# Shaping a nanobody against a bacterial YjbQ family protein

The starting design is a nanobody that sits against a bacterial YjbQ family protein using its three binding loops (CDRs) and part of its framework.

Target sequence: MVRYLEIRSRAKAEFIDITSMVREQVRGSGVTCGICHIFVLHTTAGLTINEGADPAVQRDILTYLDRLVPRDPYFTHKEGNSDAHIKSTLTGTSLTVFFNEGKLLLGTWQSIYLCEFDGPRQRKVALKIVSC

Starting nanobody: QVQLVESGGGVVQPGRSLRLSCAASGFTFSTYNLGWYRQAPGKQRELVARIYSDGIETNYADSVKGRFTISRDNSKNTMYLQMNSLKPEDTAVYYCAAIPTGNSPSPYDYWGQGTQVTVSS

Modelled complex:
């Protein structure tokens, strides 16, 4: 019961709200209670749950990550995108979300984000739904 | 040209109701999460109510739960906020916003110009 999301990022760096896409997959599974494991199948993207209420929050996170992990001429990766790989490592590549009655268990302002660090790109996210 | 235009604001007495509308054009309305935000003088803008693009889940600030109801009509590209049992603390400029999702064609959020709601006796 592995399901996939195909997501097009549209900018170099971007947090993409995938909450409704995840909910649609959980509802489409016919499983009403359980857990949803979410895994991004890339080394230059990440996953996080964070505030969806104020879009400035995502902008501030991305701005600070750029300050924390600037492009560095001493990086040795031949593709030149080690900053994106590091941001992916710092952010993490998997999440677990509980659900009941088809409703994701999120705090009032929480959203599920695909974090693009090396876009624009086509990104693939795997979901594993496990019943109660 | 992207537009979000709020309407329905005004001056009302405490305990009364107002219905705000947000008419949208120039973008793929149905793929966006939508929200009503408000900003009172001297305060930061806050999210009051949100409705996801799938139309299933809505979220409300604690201060408005049970009094306000958000809805969307994708066929009319319009979002609504029904505000019941209004209090002086609800006095603010109300903004509608469209927040992109993974299904949206662009990564940009869009904002309306705002409509004033004043609750006073």

Numbering runs sequentially along each chain, without an antibody scheme. CDR2 lies along the target helix bearing Ser20, Arg23 and Arg27, and also reaches target Thr108, Trp109 and Ser111. CDR3 gathers around target Arg10 and joins CDR1 at target Asp17, while the framework meets target Ala53, Pro55 and Trp109.

All structures and binding effects described here come from a structure prediction model, and none has been measured in a laboratory.

## Step 1: p.Ser53Leu

What does p.Ser53Leu do in CDR2? Predicted affinity decreases sharply. Binder Ser53 only grazes target Ser20, and with leucine the model cannot place the nanobody reliably. A bulky hydrocarbon may be a poor neighbour for this polar spot on the helix. The starting design stays.

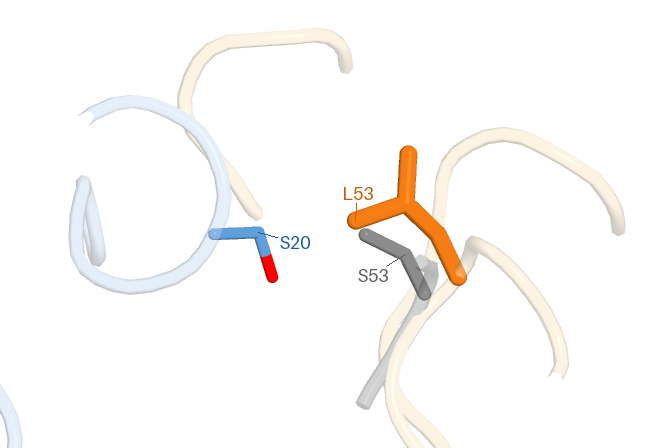
The p.Ser53Leu substitution beside target Ser20, with the old side chain in gray, the new one in orange and the target in blue. In every panel, a dashed line is a polar contact in that particular model; the text goes by what most predictions agree on, which may be fewer bonds.

## Step 2: p.Glu57Ile/p.Pro105Tyr

How does p.Glu57Ile/p.Pro105Tyr, spanning CDR2 and CDR3, fare? It scores far below the starting design and is dropped. Binder Glu57 forms a salt bridge with target Arg23, and binder Pro105 brushes target Arg10. The variant has no dependable placement. Either the lost charge pairing or the loss of proline's rigidity could be responsible.

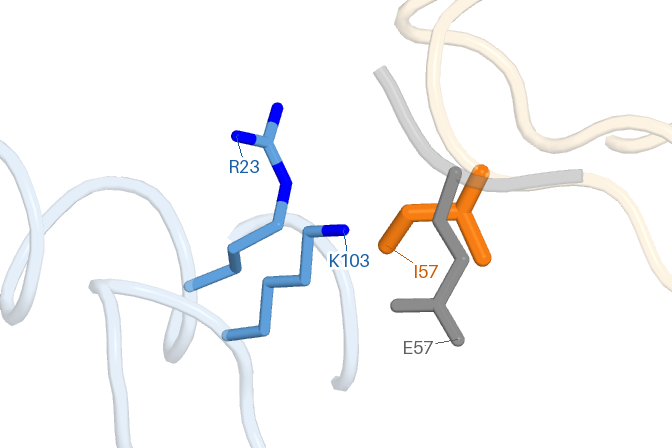
Close-up of p.Glu57Ile with target Arg23 and Lys103.

## Step 3: p.Thr101His

What follows from p.Thr101His in CDR3? By the model, the nanobody is far less likely to bind, so threonine stays. Binder Thr101 hydrogen-bonds to target Arg10 through its backbone. Histidine has the same backbone atoms, yet no convincing complex emerges, which suggests that its ring is hard to accommodate.

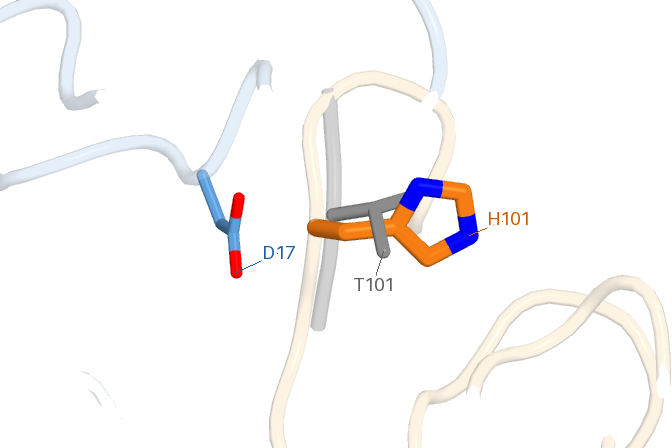
The p.Thr101His substitution next to target Asp17.

## Step 4: p.Asn33His/p.Asn59Ile

What happens when p.Asn33His/p.Asn59Ile replaces asparagines in CDR1 and CDR2? Predicted affinity decreases greatly, and both are discarded. Binder Asn33 hydrogen-bonds to target Asp17, while binder Asn59 rests against target Thr108 and Trp109. The variant's position is uncertain. Histidine might miss the amide's bonding geometry, or branched isoleucine might crowd the target loop.

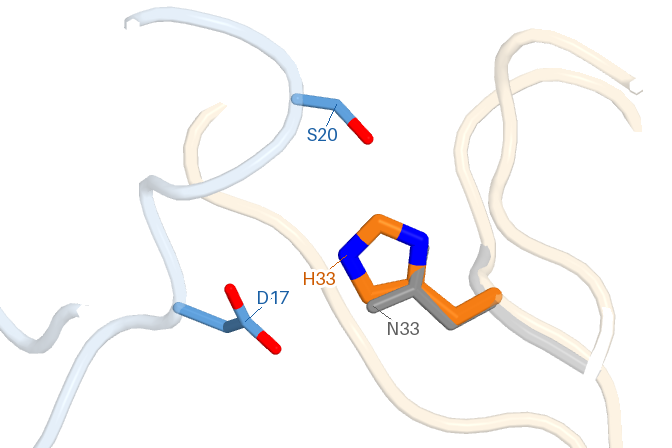
The p.Asn33His substitution, overlaid on the earlier pose, with target Asp17 and Ser20.

## Step 5: p.Thr101Ala/p.Asn103Asp

How does the CDR3 pair p.Thr101Ala/p.Asn103Asp compare? It scores far below the starting design, which is retained. Beforehand, the backbone of binder Thr101 bonds to target Arg10, and binder Asn103 leans on target Met21. Afterwards, the model finds no trustworthy arrangement. Removing a hydroxyl or putting a charge beside methionine could each be costly.

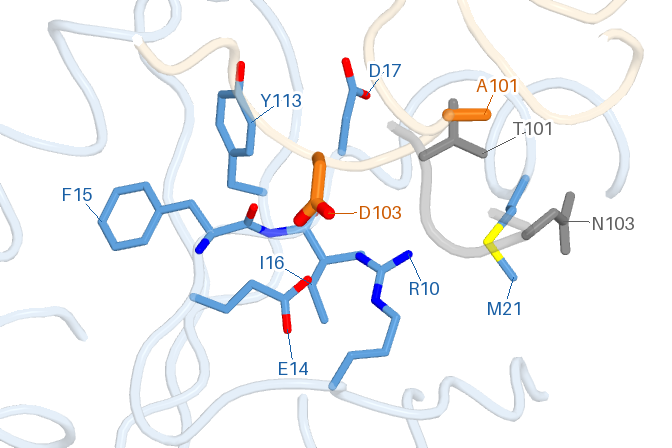
The p.Thr101Ala/p.Asn103Asp pair, overlaid on the earlier pose, near target Arg10, Ile16, Asp17 and Met21.

## Step 6: p.Thr101Ser

What does p.Thr101Ser bring to CDR3? Predicted affinity increases, making this the best design so far. Threonine's backbone bond to target Arg10 gives way to light contact with target Arg10, Ile16 and Asp17, and binder Asn103 no longer rests on target Met21. These losses do not explain the gain. Perhaps keeping the hydroxyl while shedding a methyl group lets the loop settle more easily.

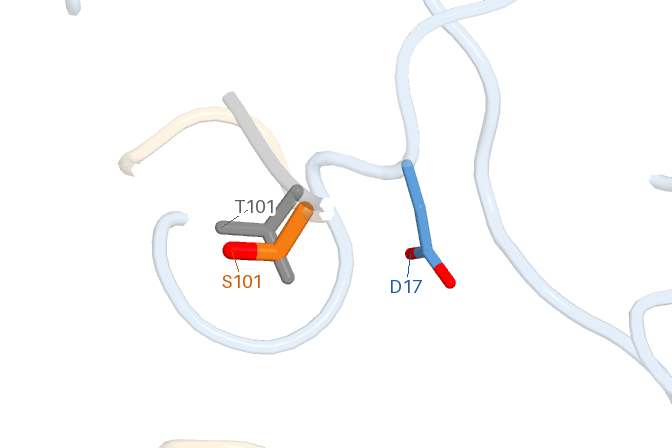
Close-up of p.Thr101Ser with target Asp17.

## Step 7: p.Arg50Lys/p.Ser104Glu

With binder Ser101 carried forward, what comes of p.Arg50Lys/p.Ser104Glu? The model rates binding far less likely, and the pair is dropped. In CDR2, Arg50 lies against target Trp109 and hydrogen-bonds to target Ser111 and the Thr108 backbone. In CDR3, the Ser104 backbone bonds to target Arg10. The variant cannot be placed with confidence. Lysine keeps the charge but lacks arginine's flat array of hydrogen-bond donors, though glutamate could also be at fault.

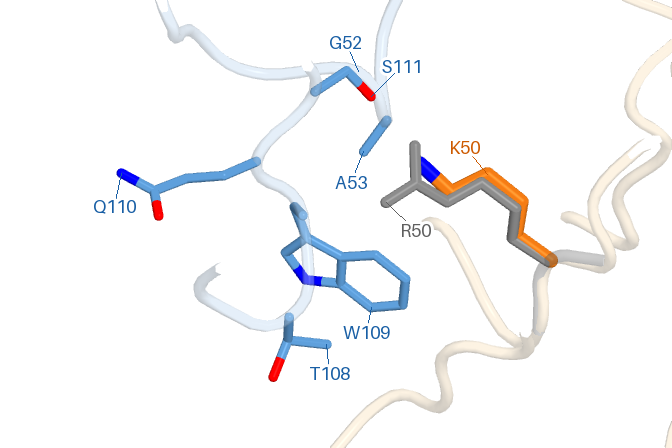
The p.Arg50Lys substitution, overlaid on the earlier pose, near target Thr108, Trp109, Gln110 and Ser111.

## Step 8: p.Asp54Ala/p.Ser104Thr

Where does p.Asp54Ala/p.Ser104Thr, in CDR2 and CDR3, land? It scores far below the best design so far and is set aside. Binder Asp54 touches target Ser20 and forms a salt bridge with target Arg23, while the binder's Ser104 backbone holds target Arg10. No reliable complex remains. Alanine cannot pair with a charge, and threonine's branch may disturb the loop.

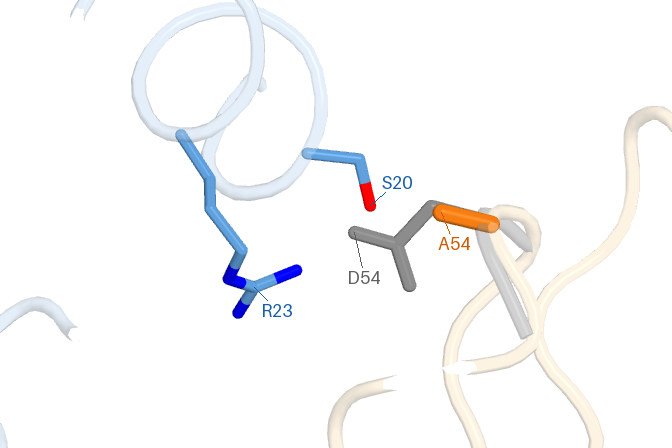
The p.Asp54Ala substitution, overlaid on the earlier pose, with target Ser20 and Arg23.

## Step 9: p.Asn33Ser/p.Ser101Leu

What is the effect of p.Asn33Ser/p.Ser101Leu, in CDR1 and CDR3? Predicted affinity decreases steeply, so neither is kept. Both original residues meet target Asp17, binder Asn33 by a hydrogen bond and binder Ser101 only faintly. The variant has no clear placement. Serine may be too short to stand in for asparagine, or leucine too large for the space by the target strand.

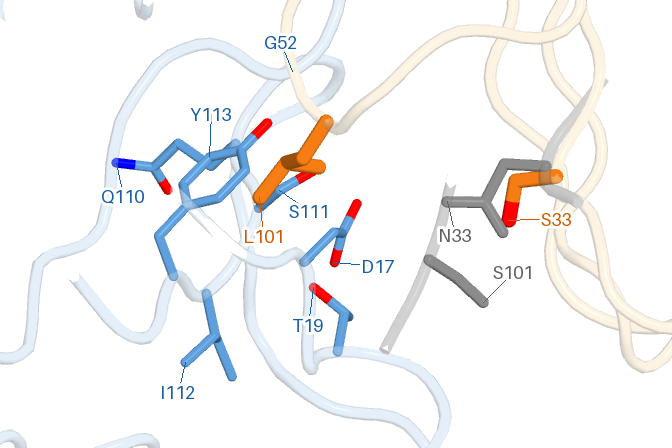
The p.Asn33Ser/p.Ser101Leu pair, overlaid on the earlier pose, near target Asp17, Thr19 and Ser111.

## Step 10: p.Asp109Thr

How does p.Asp109Thr, near the end of CDR3, turn out? Predicted affinity is essentially unchanged, and aspartate stays. Binder Asp109 rests on target Pro55 and forms a salt bridge with target Arg59. Threonine merely skims Pro55, and binder Asp54 loses its packing against target Ser20. This salt bridge therefore seems dispensable, as charge pairs can be when water competes for them.

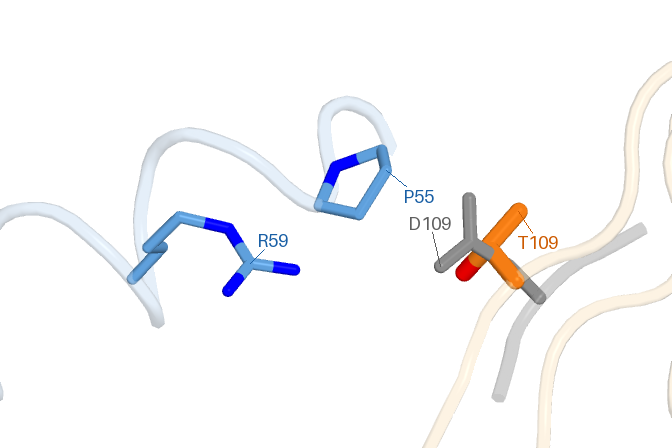
Close-up of p.Asp109Thr with target Pro55 and Arg59.

## Step 11: p.Asn59Gly

What does p.Asn59Gly do in CDR2? It scores about level with the best design so far and is not adopted. Asparagine sits against target Thr108 and Trp109, which glycine hardly reaches. Meanwhile, binder Arg50 and Tyr52 gain hydrogen bonds to the backbones of target Trp109 and Gln110, respectively, and binder Ser53 gains one to target Ser20. These may offset the lost packing.

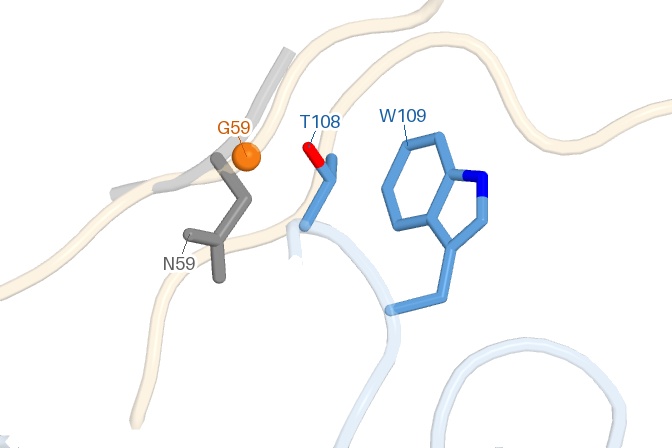
The p.Asn59Gly substitution beside target Thr108 and Trp109.

## Step 12: p.Glu57Tyr

How does the design respond to p.Glu57Tyr in CDR2? It becomes far less likely to bind, by the model, so glutamate remains. At this stage binder Glu57 lies against target Arg23 without a salt bridge, and tyrosine leaves the complex poorly defined. Together with step 2, this suggests that a flexible, negative side chain suits the arginine-bearing helix.

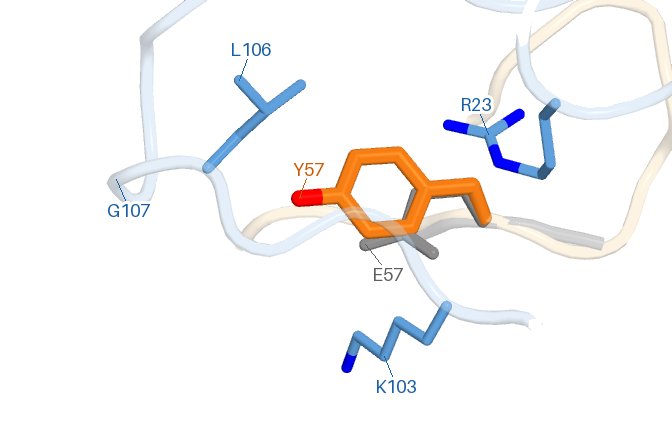
The p.Glu57Tyr substitution, overlaid on the earlier pose, near target Arg23, Lys103, Leu106 and Gly107.

## Step 13: p.Ser104Ala

What results from p.Ser104Ala in CDR3? Predicted affinity decreases, and serine is kept. Alanine preserves the backbone bond to target Arg10. Binder Tyr52 and Ser101 even gain bonds to the backbones of target Gln110 and Asp17, and binder Ile56 gains contact with target Arg23. The contacts thus leave the decline unexplained, although serine's hydroxyl may help shape the loop.

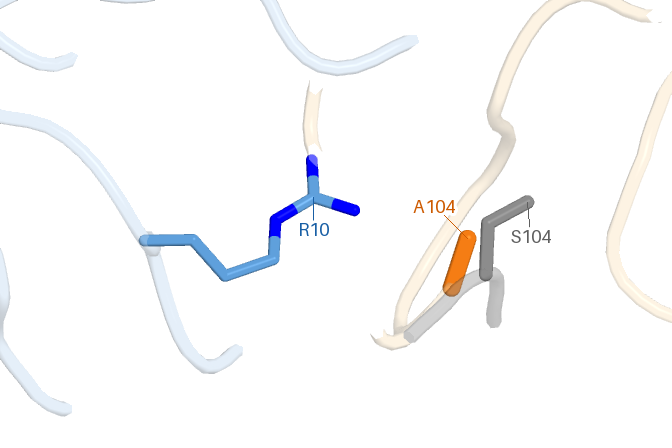
Close-up of p.Ser104Ala with target Arg10.

## Step 14: p.Ser53Asp/p.Ile99Leu

How does p.Ser53Asp/p.Ile99Leu, in CDR2 and CDR3, fare? It scores far above the best design so far and takes its place. Binder Asp53 hydrogen-bonds to target Ser20, which serine only grazes. Binder Leu99 keeps isoleucine's faint contact with target Pro55 and also brushes target Gly52. Elsewhere, the binder's Pro105 backbone gains a bond to target Arg8, while binder Asn59 loses its packing on target Thr108.

Aspartate is a good hydrogen-bond acceptor and plausibly suits this polar, positively charged helix better than the leucine of step 1. Neither substitution is tested alone, however, so the credit belongs to the pair.

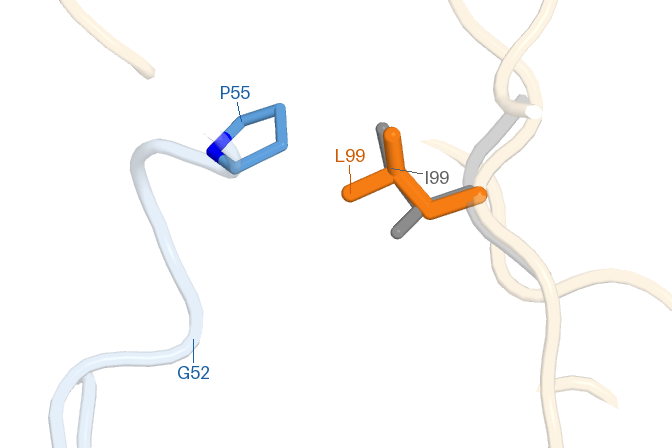
The p.Ile99Leu substitution beside target Gly52 and Pro55.

## Step 15: p.Arg50Ile/p.Pro107Leu

With binder Asp53, Leu99 and Ser101 in place, what does p.Arg50Ile/p.Pro107Leu do? Predicted affinity decreases sharply, and the pair is discarded. In CDR2, Ile50 still meets target Trp109 but lacks arginine's bonds to target Thr108 and Ser111. In CDR3, Leu107 covers target Arg10 and Glu14 as proline does.

Binder Tyr52 also lets go of target Thr19 and Ser111. Binder Asp54 trades contact with target Ser20 for a salt bridge to target Arg27, and binder Asn59 bonds to the target's Thr108 backbone. The broken network around target Ser111 is a likely cause, though the substitutions are not separated.

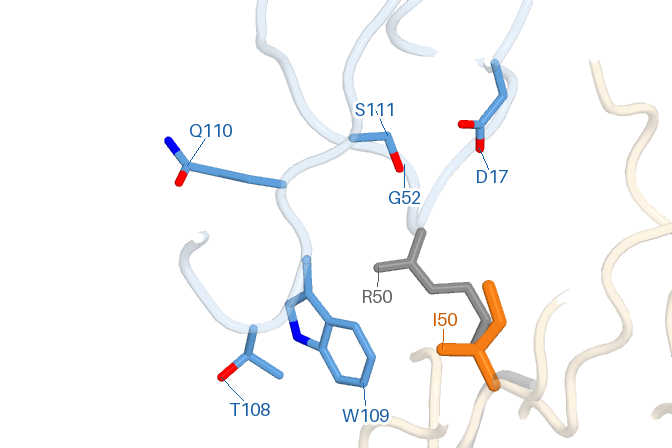
Close-up of p.Arg50Ile near target Asp17, Thr108, Trp109 and Ser111.

## Step 16: p.Ser101Tyr

What happens with p.Ser101Tyr in CDR3? By the model, binding is far less likely, so serine stays. The binder's Ser101 backbone now bonds to target Arg10, whereas the tyrosine variant finds no credible placement. As with histidine and possibly leucine, the side chain seems too bulky for this site.

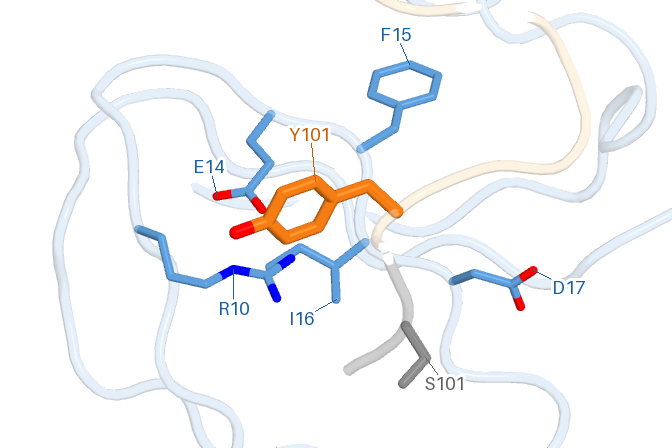
The p.Ser101Tyr substitution, overlaid on the earlier pose, near target Arg10, Glu14, Phe15, Ile16 and Asp17.

## Step 17: p.Asp54Gly

Where does p.Asp54Gly, in CDR2, leave the nanobody? It scores far below the best design so far and is dropped. Aspartate touches target Ser20 and pairs with target Arg23, but glycine makes no lasting contact. The nanobody shifts, and its Ile56 comes away from target Arg27. Consistent with step 8, aspartate appears to anchor the loop, although glycine's flexibility may add to the damage.

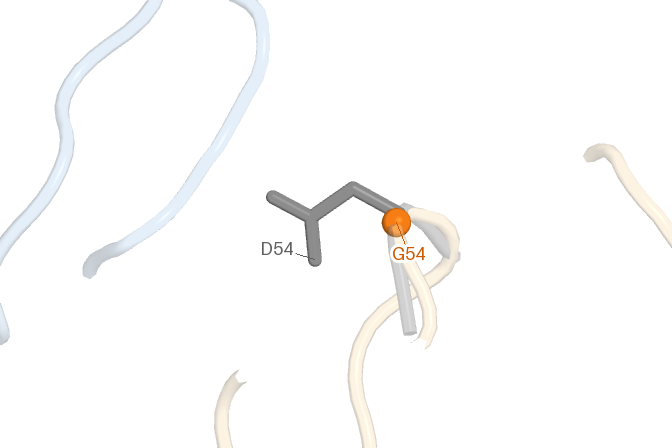
The p.Asp54Gly substitution, with the earlier binder overlaid on the new pose and no target residue near enough to draw.

## Step 18: p.Asn59Tyr

What comes of p.Asn59Tyr in CDR2? Predicted affinity decreases greatly, and asparagine stays. Tyrosine rests on target Thr108, whereas asparagine rests on target Trp109. Binder Arg50 also loses its packing on that tryptophan, and binder Pro105 its bond to target Arg8. New contacts, from binder Arg50 to the target's Gln110 backbone and from binder Glu57 to target Lys103, evidently do not compensate. Since glycine is tolerated here, excess bulk is the probable problem.

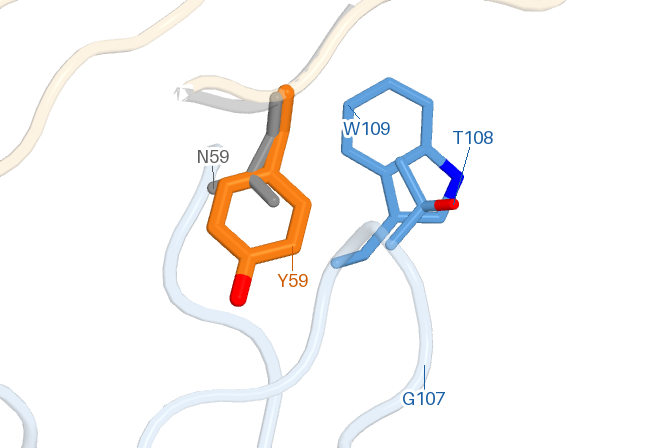
Close-up of p.Asn59Tyr with target Gly107, Thr108 and Trp109.

## The resulting design

The best design overall carries p.Ser53Asp/p.Ile99Leu/p.Thr101Ser. It scores far above the start, and its interface is predicted with confidence.

Final nanobody: QVQLVESGGGVVQPGRSLRLSCAASGFTFSTYNLGWYRQAPGKQRELVARIYDDGIETNYADSVKGRFTISRDNSKNTMYLQMNSLKPEDTAVYYCAALPSGNSPSPYDYWGQGTQVTVSS

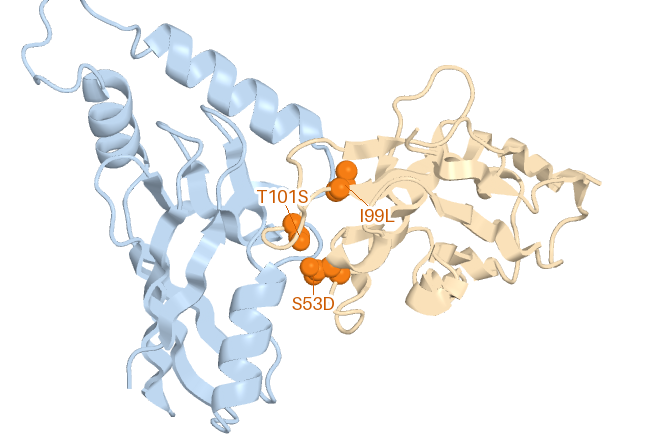
The whole final complex, with the target in pale blue, the binder in pale orange and the side chains that differ from the start as orange spheres.

## What this target wants from a binder

Opposite the target helix bearing Ser20, Arg23 and Arg27, the predictions favor an acidic CDR2: binder Asp54, Glu57 and Asp53, the last supported only together with Leu99. Around target Thr108, Trp109 and Ser111, they favor keeping the hydrogen bonds of binder Arg50 and Tyr52, with a small residue at binder position 59.

Near target Arg8, Arg10 and Asp17, CDR3 bonds through its backbone, so side chains that preserve its shape appear preferable, notably serine at binder positions 101 and 104. Binder Asn33 and the framework's Tyr37, Leu47 and Trp111 retain their contacts, though none is tested alone. The salt bridge from binder Asp109 appears optional.

The predictions argue against leucine at binder position 53, rings at 57, 59 or 101, and removing the acidic side chain at 54. They also caution against judging a design by added contacts alone, since new hydrogen bonds can accompany a decrease in predicted affinity.